The target is a ribosomal protein L7/L12 C-terminal domain-containing protein from Streptomyces.

Target sequence: MSGSKQQIALVTPVAAEVQQEAHAFVADGREAKAVKCLRKATGLGLPEAQAALQLLRSGKALPVDYPQALENLEALDSDLMGELASLLAEGHSVKAVKVLRERMDLSLTSGYRLVKQLEDREAS

Starting minibinder sequence: SRGRRLFLEFLADRLERLRRKGYSRETRARVRRAMIRHFMEGPGTPEERMLAAAEASDAVVRAAQ

Modelled complex:
């Protein structure tokens, strides 16, 4: 259903300028163009990009970078964040990526970048 | 060799997930080649090469969609 695809969209960075472009396409009645714009910028599949557009149309902002995407992940599933942090504290970064991707069905790049962002945050 | 071991675990995991999602043998072979090339022949630290391999994998899958 669109709920899990919206969760993927909420943890996938989209530059502010790209979000503005997608908004402009929607305002011009060019929804298909807005989706294409989001797909090109993010590498998301069609269902996930459509969910991203639905979020924008509802007035919700997408994260603009990985720090914001990580904040959204924490808000979506704090238990998962606790699991990832525990695995990282034990030095199990590969397992953390696997757990995140299994729970969220994320691309390898997205999963790896989110875990690295969390690891960097925990080290500071 | 820890970096090589981590890479091989990511590679195996990626290929198995693609198989489960129904990607063709050709697409999976392209992913394998791209990931190995970027990790083994790319510049940077093992972590930087892992990211490059992951990005290459995602690009191959995107092209297959």
């Amino acid at each position: 259903m669109s709920g899990s695809k919206q969760q993927i969209a909420l943890v996938t960075p989209v530059a502010a300028e790209v979000q503005q472009e997608a908004h402009a396409f929607v305002a011009d009645g060019r929804e298909a163009k807005a989706v294409k714009c989001l797909r090109k910028a993010t590498g998301l599949g069609l269902p996930e990009a459509q969910a991203a557009l639905q979020l924008l149309r509802s007035g919700k902002a997408l994260p603009v970078d990985y720090p914001q995407a990580l904040e959204n992940l924490e808000a979506l599933d704090s238990d998962l964040m606790g699991e990832l942090a525990s695995l990282l504290a034990e030095g199990h970064s590969v397992k953390a990526v696997k757990v995140l991707r299994e729970r969220m069905d994320l691309s390898l790049t997205s999963g790896y970048r989110l875990v690295k962002q969390l690891e960097d945050r925990e080290a500071s | 060799s820890r970096g090589r071991r981590l890479f091989l675990e990511f590679l195996a995991d990626r290929l198995e997930r693609l198989r489960r999602k129904g990607y063709s043998r050709e697409t999976r072979a392209r992913v394998r080649r791209a990931m190995i090339r970027h990790f083994m022949e790319g510049p940077g630290t093992p972590e930087e090469r892992m990211l490059a391999a992951a990005e290459a994998s995602d690009a191959v899958v995107r092209a297959a969609q």

All structures and outcomes described here are computed predictions, not experimental measurements.

## Step 1: R17→W

In helix 1 of the binder, R17 forms salt bridges with target E102 and D105. It also lies against target R101, despite their like charges, and hydrogen-bonds to its backbone. R17→W is predicted to impair binding, so the starting design is retained. The variant cannot be placed reliably on the target, perhaps because tryptophan lacks the positive charge that pairs with this acidic patch.

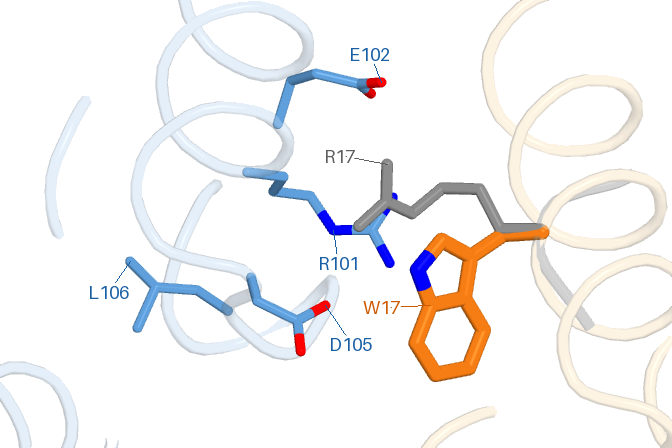
R17→W laid onto the earlier design's pose, with the old side chain in gray, the new one in orange and target R101, E102, D105 and L106 in blue. Dashes in these pictures mark polar contacts in a single prediction; the discussion ignores those that don't recur across predictions.

## Step 2: L6→E + R30→E

Binder L6, in helix 1, rests against target V94, while R30, in helix 2, has no consistent contact with the target. The double mutant is expected to be a stronger binder and becomes the best design so far.

E6 still touches V94, and E30 remains out of steady contact. Elsewhere, binder E47 and M50 gain contacts with target K116 and Y112, respectively, and binder D58 gains a hydrogen bond to the backbone of target L108. Binder F10 loses touch with target V97, as does binder R62 with target G43, and the salt bridge from binder D13 to target R101 disappears. Added negative charge may suit a site rich in lysine and arginine, but neither mutation can be credited alone.

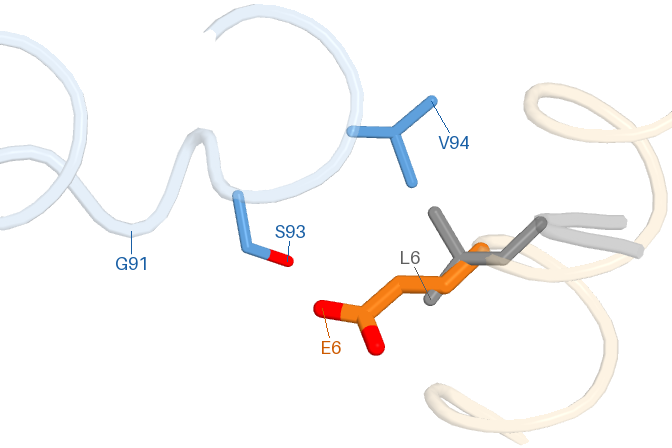
L6→E with target G91, S93 and V94.

## Step 3: R17→W

The same substitution now enters the design carrying E6 and E30, where binder R17 lies against target R101 and forms a salt bridge with target D105. It is again predicted to be deleterious and is discarded. No dependable binding arrangement emerges. Agreement across both backgrounds suggests a local cause, either the lost charge or the bulky ring.

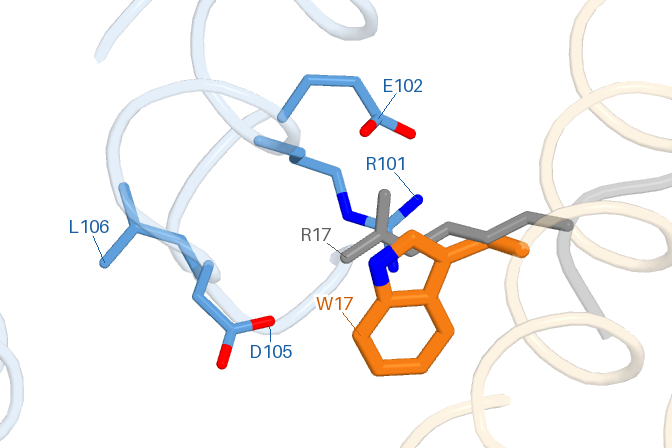
R17→W with target R101, E102, D105 and L106.

## Step 4: L51→F

L51, in binder helix 3, nestles against target Y112 and R113. With phenylalanine here, the variant is expected to be a much weaker binder than the best design so far, and leucine stays. The modelled complex is too uncertain to assign new contacts. Both residues are hydrophobic, so shape is the likelier problem: a rigid ring may not fit the space that leucine fills.

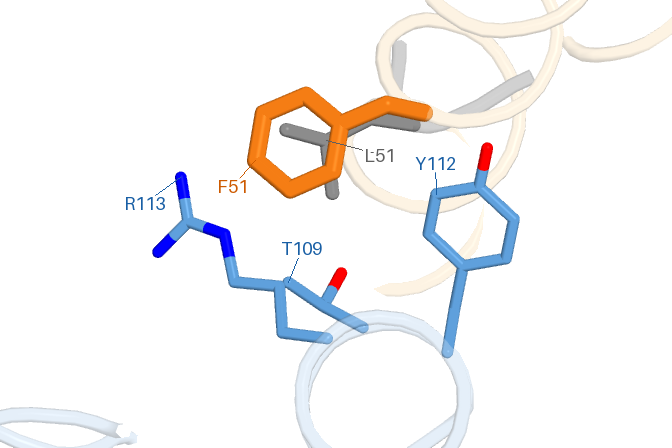
L51→F with target T109, Y112 and R113.

## Step 5: F10→H

Binder F10 extends from helix 1 to touch target V94, L108 and Y112. F10→H is predicted to improve binding and is carried forward. Histidine keeps the V94 contact and reaches target V97, while giving up L108 and Y112. A smaller, more polar ring may sit more comfortably beside the valines, although the contacts alone do not establish the reason.

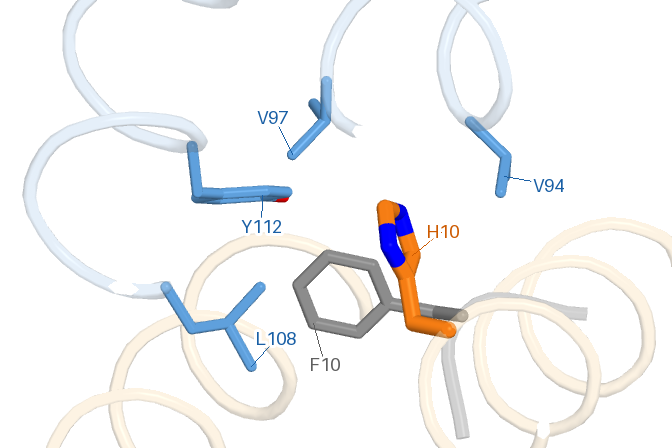
F10→H with target V94, V97, L108 and Y112.

## Step 6: E47→V

In the best design so far, E47 of binder helix 3 leans on target Y112. Its replacement by valine is predicted to be strongly deleterious, and glutamate is kept. The variant has no well-defined position on the target. Valine may be too short to preserve the contact, and it also removes a negative charge near target K116 and is less favorable in a helix.

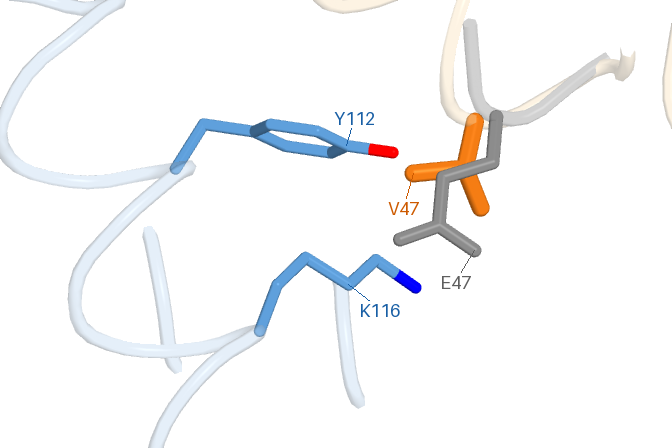
E47→V laid onto the earlier design's pose, with target Y112 and K116.

## Step 7: R62→I

Near the end of helix 3, binder R62 only grazes target G43, a loop residue. The isoleucine variant is expected to be a weaker binder and is set aside. I62 makes similarly marginal contact with G43, while binder R17 gains a salt bridge with target E102. These contacts do not explain the decline.

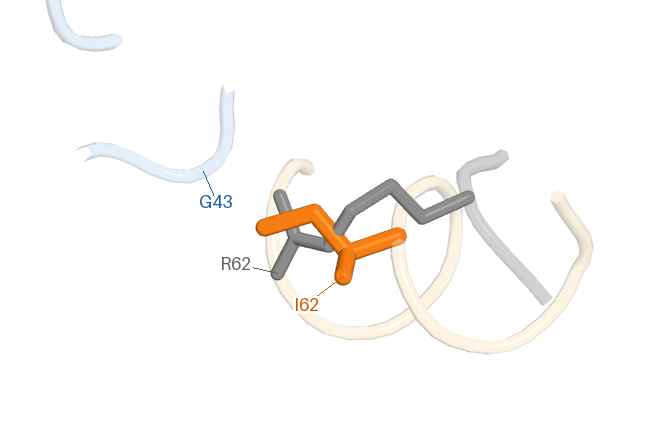
R62→I with target G43.

## Step 8: R17→M + A54→K

Binder R17 pairs with target D105 and sits near the like charge of target R101. Binder A54, in helix 3, touches target L108 and hydrogen-bonds through its backbone to target T109. Together, the mutations are predicted to impair binding severely, and neither is kept.

No reliable complex is obtained. Methionine cannot form the salt bridge, and lysine puts a long, charged side chain where a methyl group met leucine. Either change, or both, could be responsible.

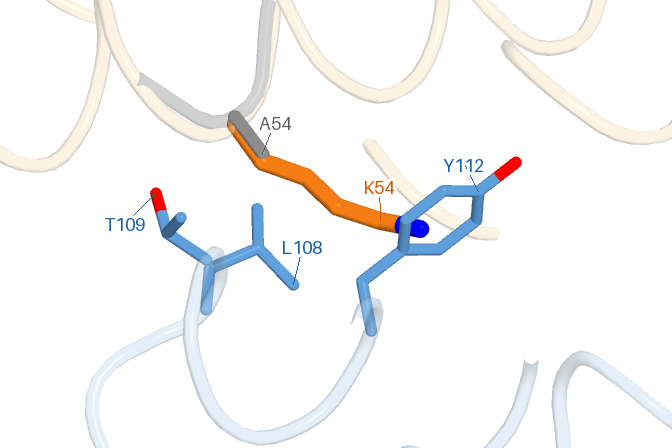
A54→K laid onto the earlier design's pose, with target L108, T109 and Y112.

## Step 9: A54→V

Binder A54, with its contact to target L108 and backbone hydrogen bond to target T109, is now mutated alone. A54→V is predicted to be highly deleterious, so alanine remains. Valine touches both L108 and T109, but neighboring binder E55 loses its own backbone hydrogen bond to T109. The branched side chain probably prevents helix 3 from seating closely, suggesting that there is little spare room here.

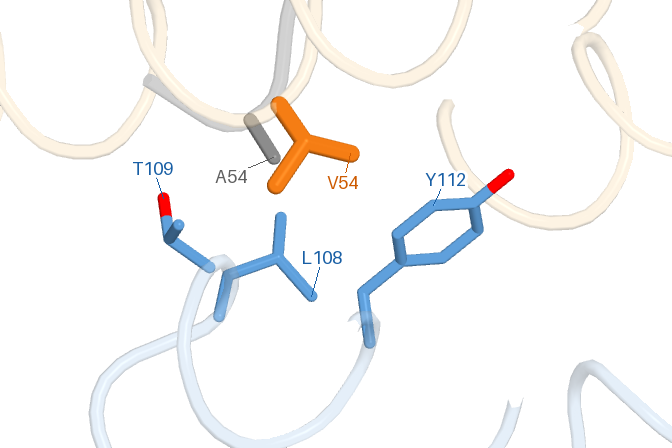
A54→V with target L108, T109 and Y112.

## Step 10: L51→M

Methionine replaces binder L51, which contacts target Y112 and R113. The result is expected to be a weaker binder, and the best design so far is unchanged.

M51 retains Y112 but loses R113, and binder E55 no longer rests against target T109. Binder D13 gains contact with target K98 and a salt bridge with target R101, apparently without making up the difference. Taken with L51→F, this suggests that leucine's compact, branched shape matters beyond its hydrophobicity.

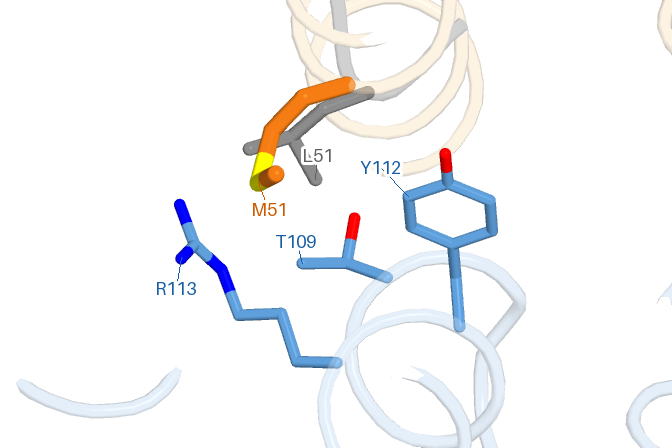
L51→M with target T109, Y112 and R113.

## Step 11: D13→W

D13, in binder helix 1, makes only glancing contact with target V94 and K98 in the best design so far. D13→W is predicted to impair binding greatly and is dropped. The variant's placement is too uncertain to describe. Tryptophan may crowd the interface, and it removes a negative charge near target K98 and R101, which could matter even without close contact.

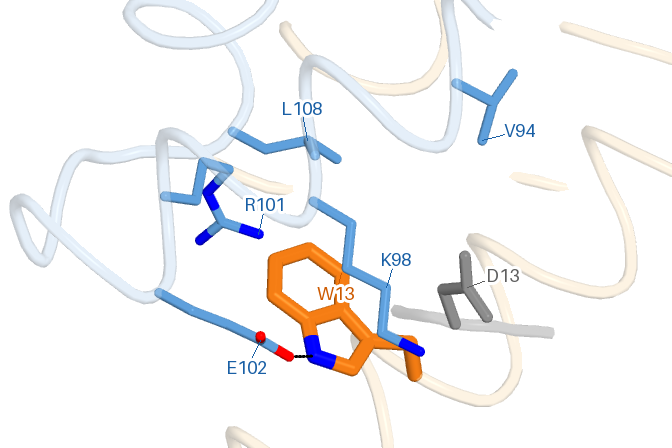
D13→W with target V94, K98, R101, E102 and L108.

## Step 12: R14→Q

Binder R14, in helix 1, lies against target L108 and holds its positive charge close to target R101. The glutamine variant is expected to be a much stronger binder and becomes the best design so far.

Q14 preserves the L108 contact and hydrogen-bonds to R101. Binder D13 now settles against target K98 in a salt bridge, and binder M35, in helix 2, reaches L108, although binder E55 loses its close packing with target T109. The likely explanation is that a neutral amide replaces charge repulsion with a hydrogen bond while remaining long enough to touch the leucine.

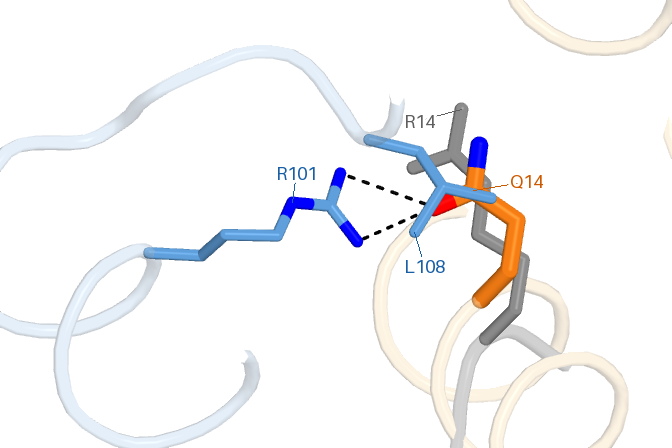
R14→Q with target R101 and L108.

## Step 13: E55→K

In helix 3, binder E55 forms a salt bridge with target R113 and a backbone hydrogen bond to target T109. The charge reversal is predicted to be roughly neutral and is not adopted. K55 loses the salt bridge but keeps the hydrogen bond, suggesting that backbone placement matters more here than side-chain charge.

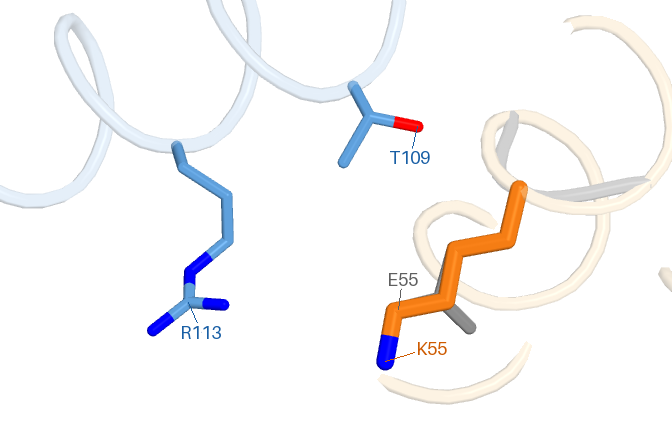
E55→K with target T109 and R113.

## Step 14: G3→E

Binder G3 lies near the start of helix 1, with no persistent target contact. G3→E is predicted to leave binding about the same, and glycine is retained. Glutamate likewise finds no steady partner, probably because this position lies outside the interface.

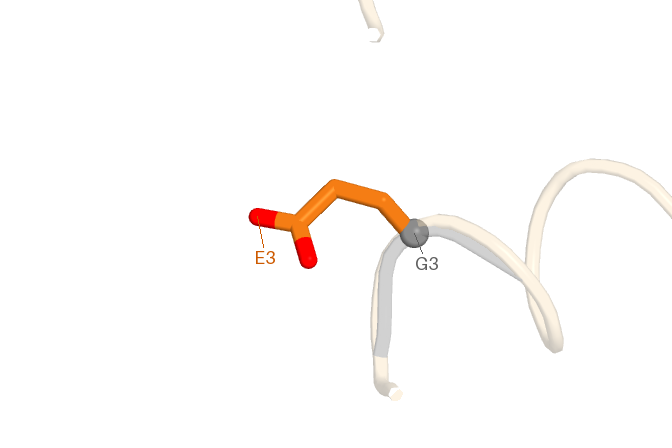
G3→E, with no target residue near enough to be drawn.

## Step 15: E6→Q

Binder E6, introduced in step 2, touches target V94. The glutamine variant is expected to be a comparable binder, so E6 stays. Q6 maintains the V94 contact and adds a hydrogen bond to target S93. That bond may do little more than replace one to water, and a negative charge at position 6 appears dispensable in this background.

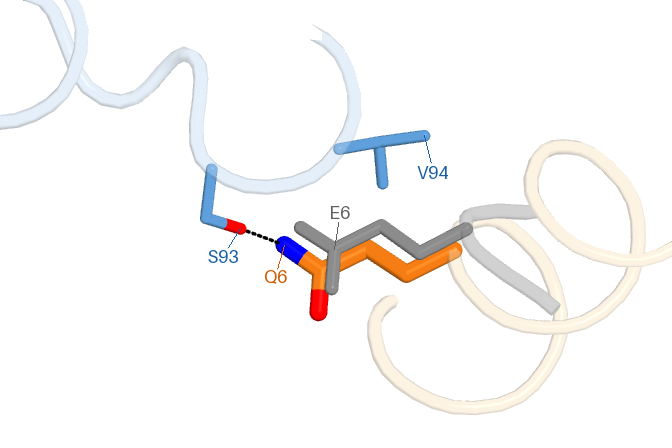
E6→Q with target S93 and V94.

## Step 16: E6→M + H10→W

Binder E6 and H10, a helical turn apart, both touch target V94, and H10 also meets target V97. This pair of mutations is predicted to be deleterious and is not carried forward.

M6 stays against V94, whereas W10 leaves the valines for target L108 and Y112. The earlier F10 also touched L108 and Y112, so the result is consistent with a preference for a smaller ring directed toward the valines. However, a contribution from M6 cannot be excluded.

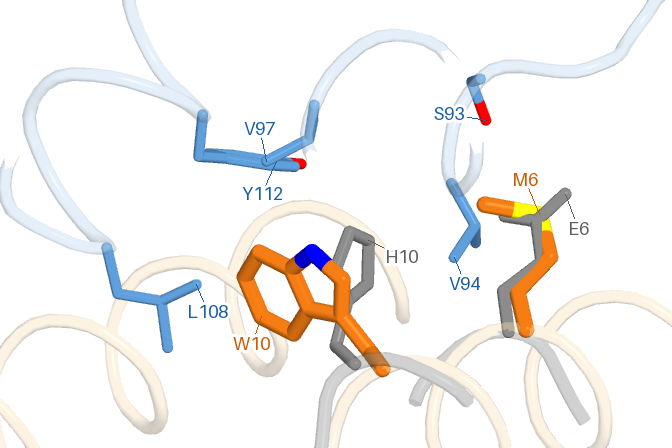
E6→M + H10→W with target S93, V94, V97, L108 and Y112.

## Step 17: R20→Y

Toward the end of helix 1, binder R20 forms a salt bridge with target E102. R20→Y is predicted to be essentially neutral, and arginine is kept. Tyrosine makes no lasting contact with the target. The lost salt bridge may be expendable because binder R17 also pairs with E102 in the best design so far.

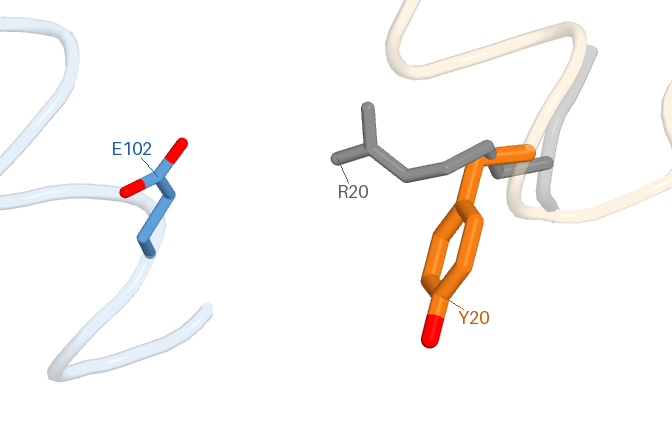
R20→Y with target E102.

## Final design and target preferences

The best design overall comes from step 12 and carries L6→E + F10→H + R14→Q + R30→E. It is expected to be a much stronger binder than the starting design, and its interface is modelled with confidence.

Final sequence: SRGRREFLEHLADQLERLRRKGYSRETRAEVRRAMIRHFMEGPGTPEERMLAAAEASDAVVRAAQ

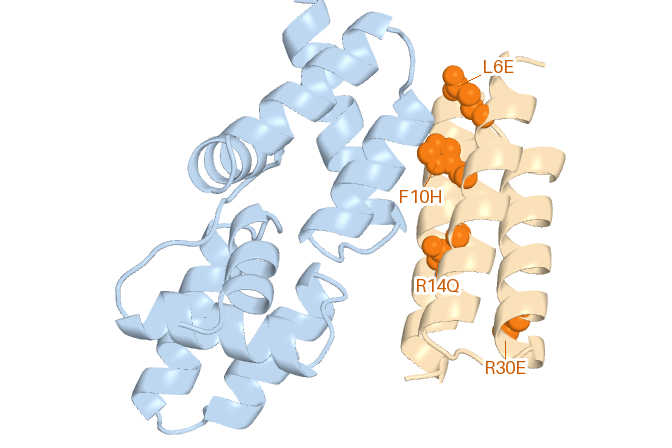
The whole final complex, with the target in pale blue, the binder in pale orange and the side chains that differ from the start as orange spheres.

Along binder helix 1, the predictions favor side chains matched to the target's local charges. Position 14 does much better with glutamine than with arginine, hydrogen-bonding to target R101 while touching target L108. A small acidic residue at position 13 complements target K98, and arginine at position 17 complements target E102 and D105. At position 10, histidine against target V94 and V97 is preferred to phenylalanine.

Along helix 3, the predictions favor a close fit: alanine at position 54 against target L108 and T109, leucine at 51 against target Y112 and R113, and glutamate at 47 near target Y112 and K116. Arginine is preferred to isoleucine at 62, for unclear reasons. Binder D58 hydrogen-bonds to target S107, T109 and the L108 backbone, while binder K21, M35 and M50 meet target D105, L108 and Y112, respectively, although no mutation tests these positions.

The predictions argue against a positive charge at binder position 14, tryptophan at 13 or 17, valine at 47, phenylalanine or methionine at 51, and added bulk at 54. Positions 3, 6, 20 and 55 each tolerate a substitution with little predicted effect, making them the most plausible places for variation.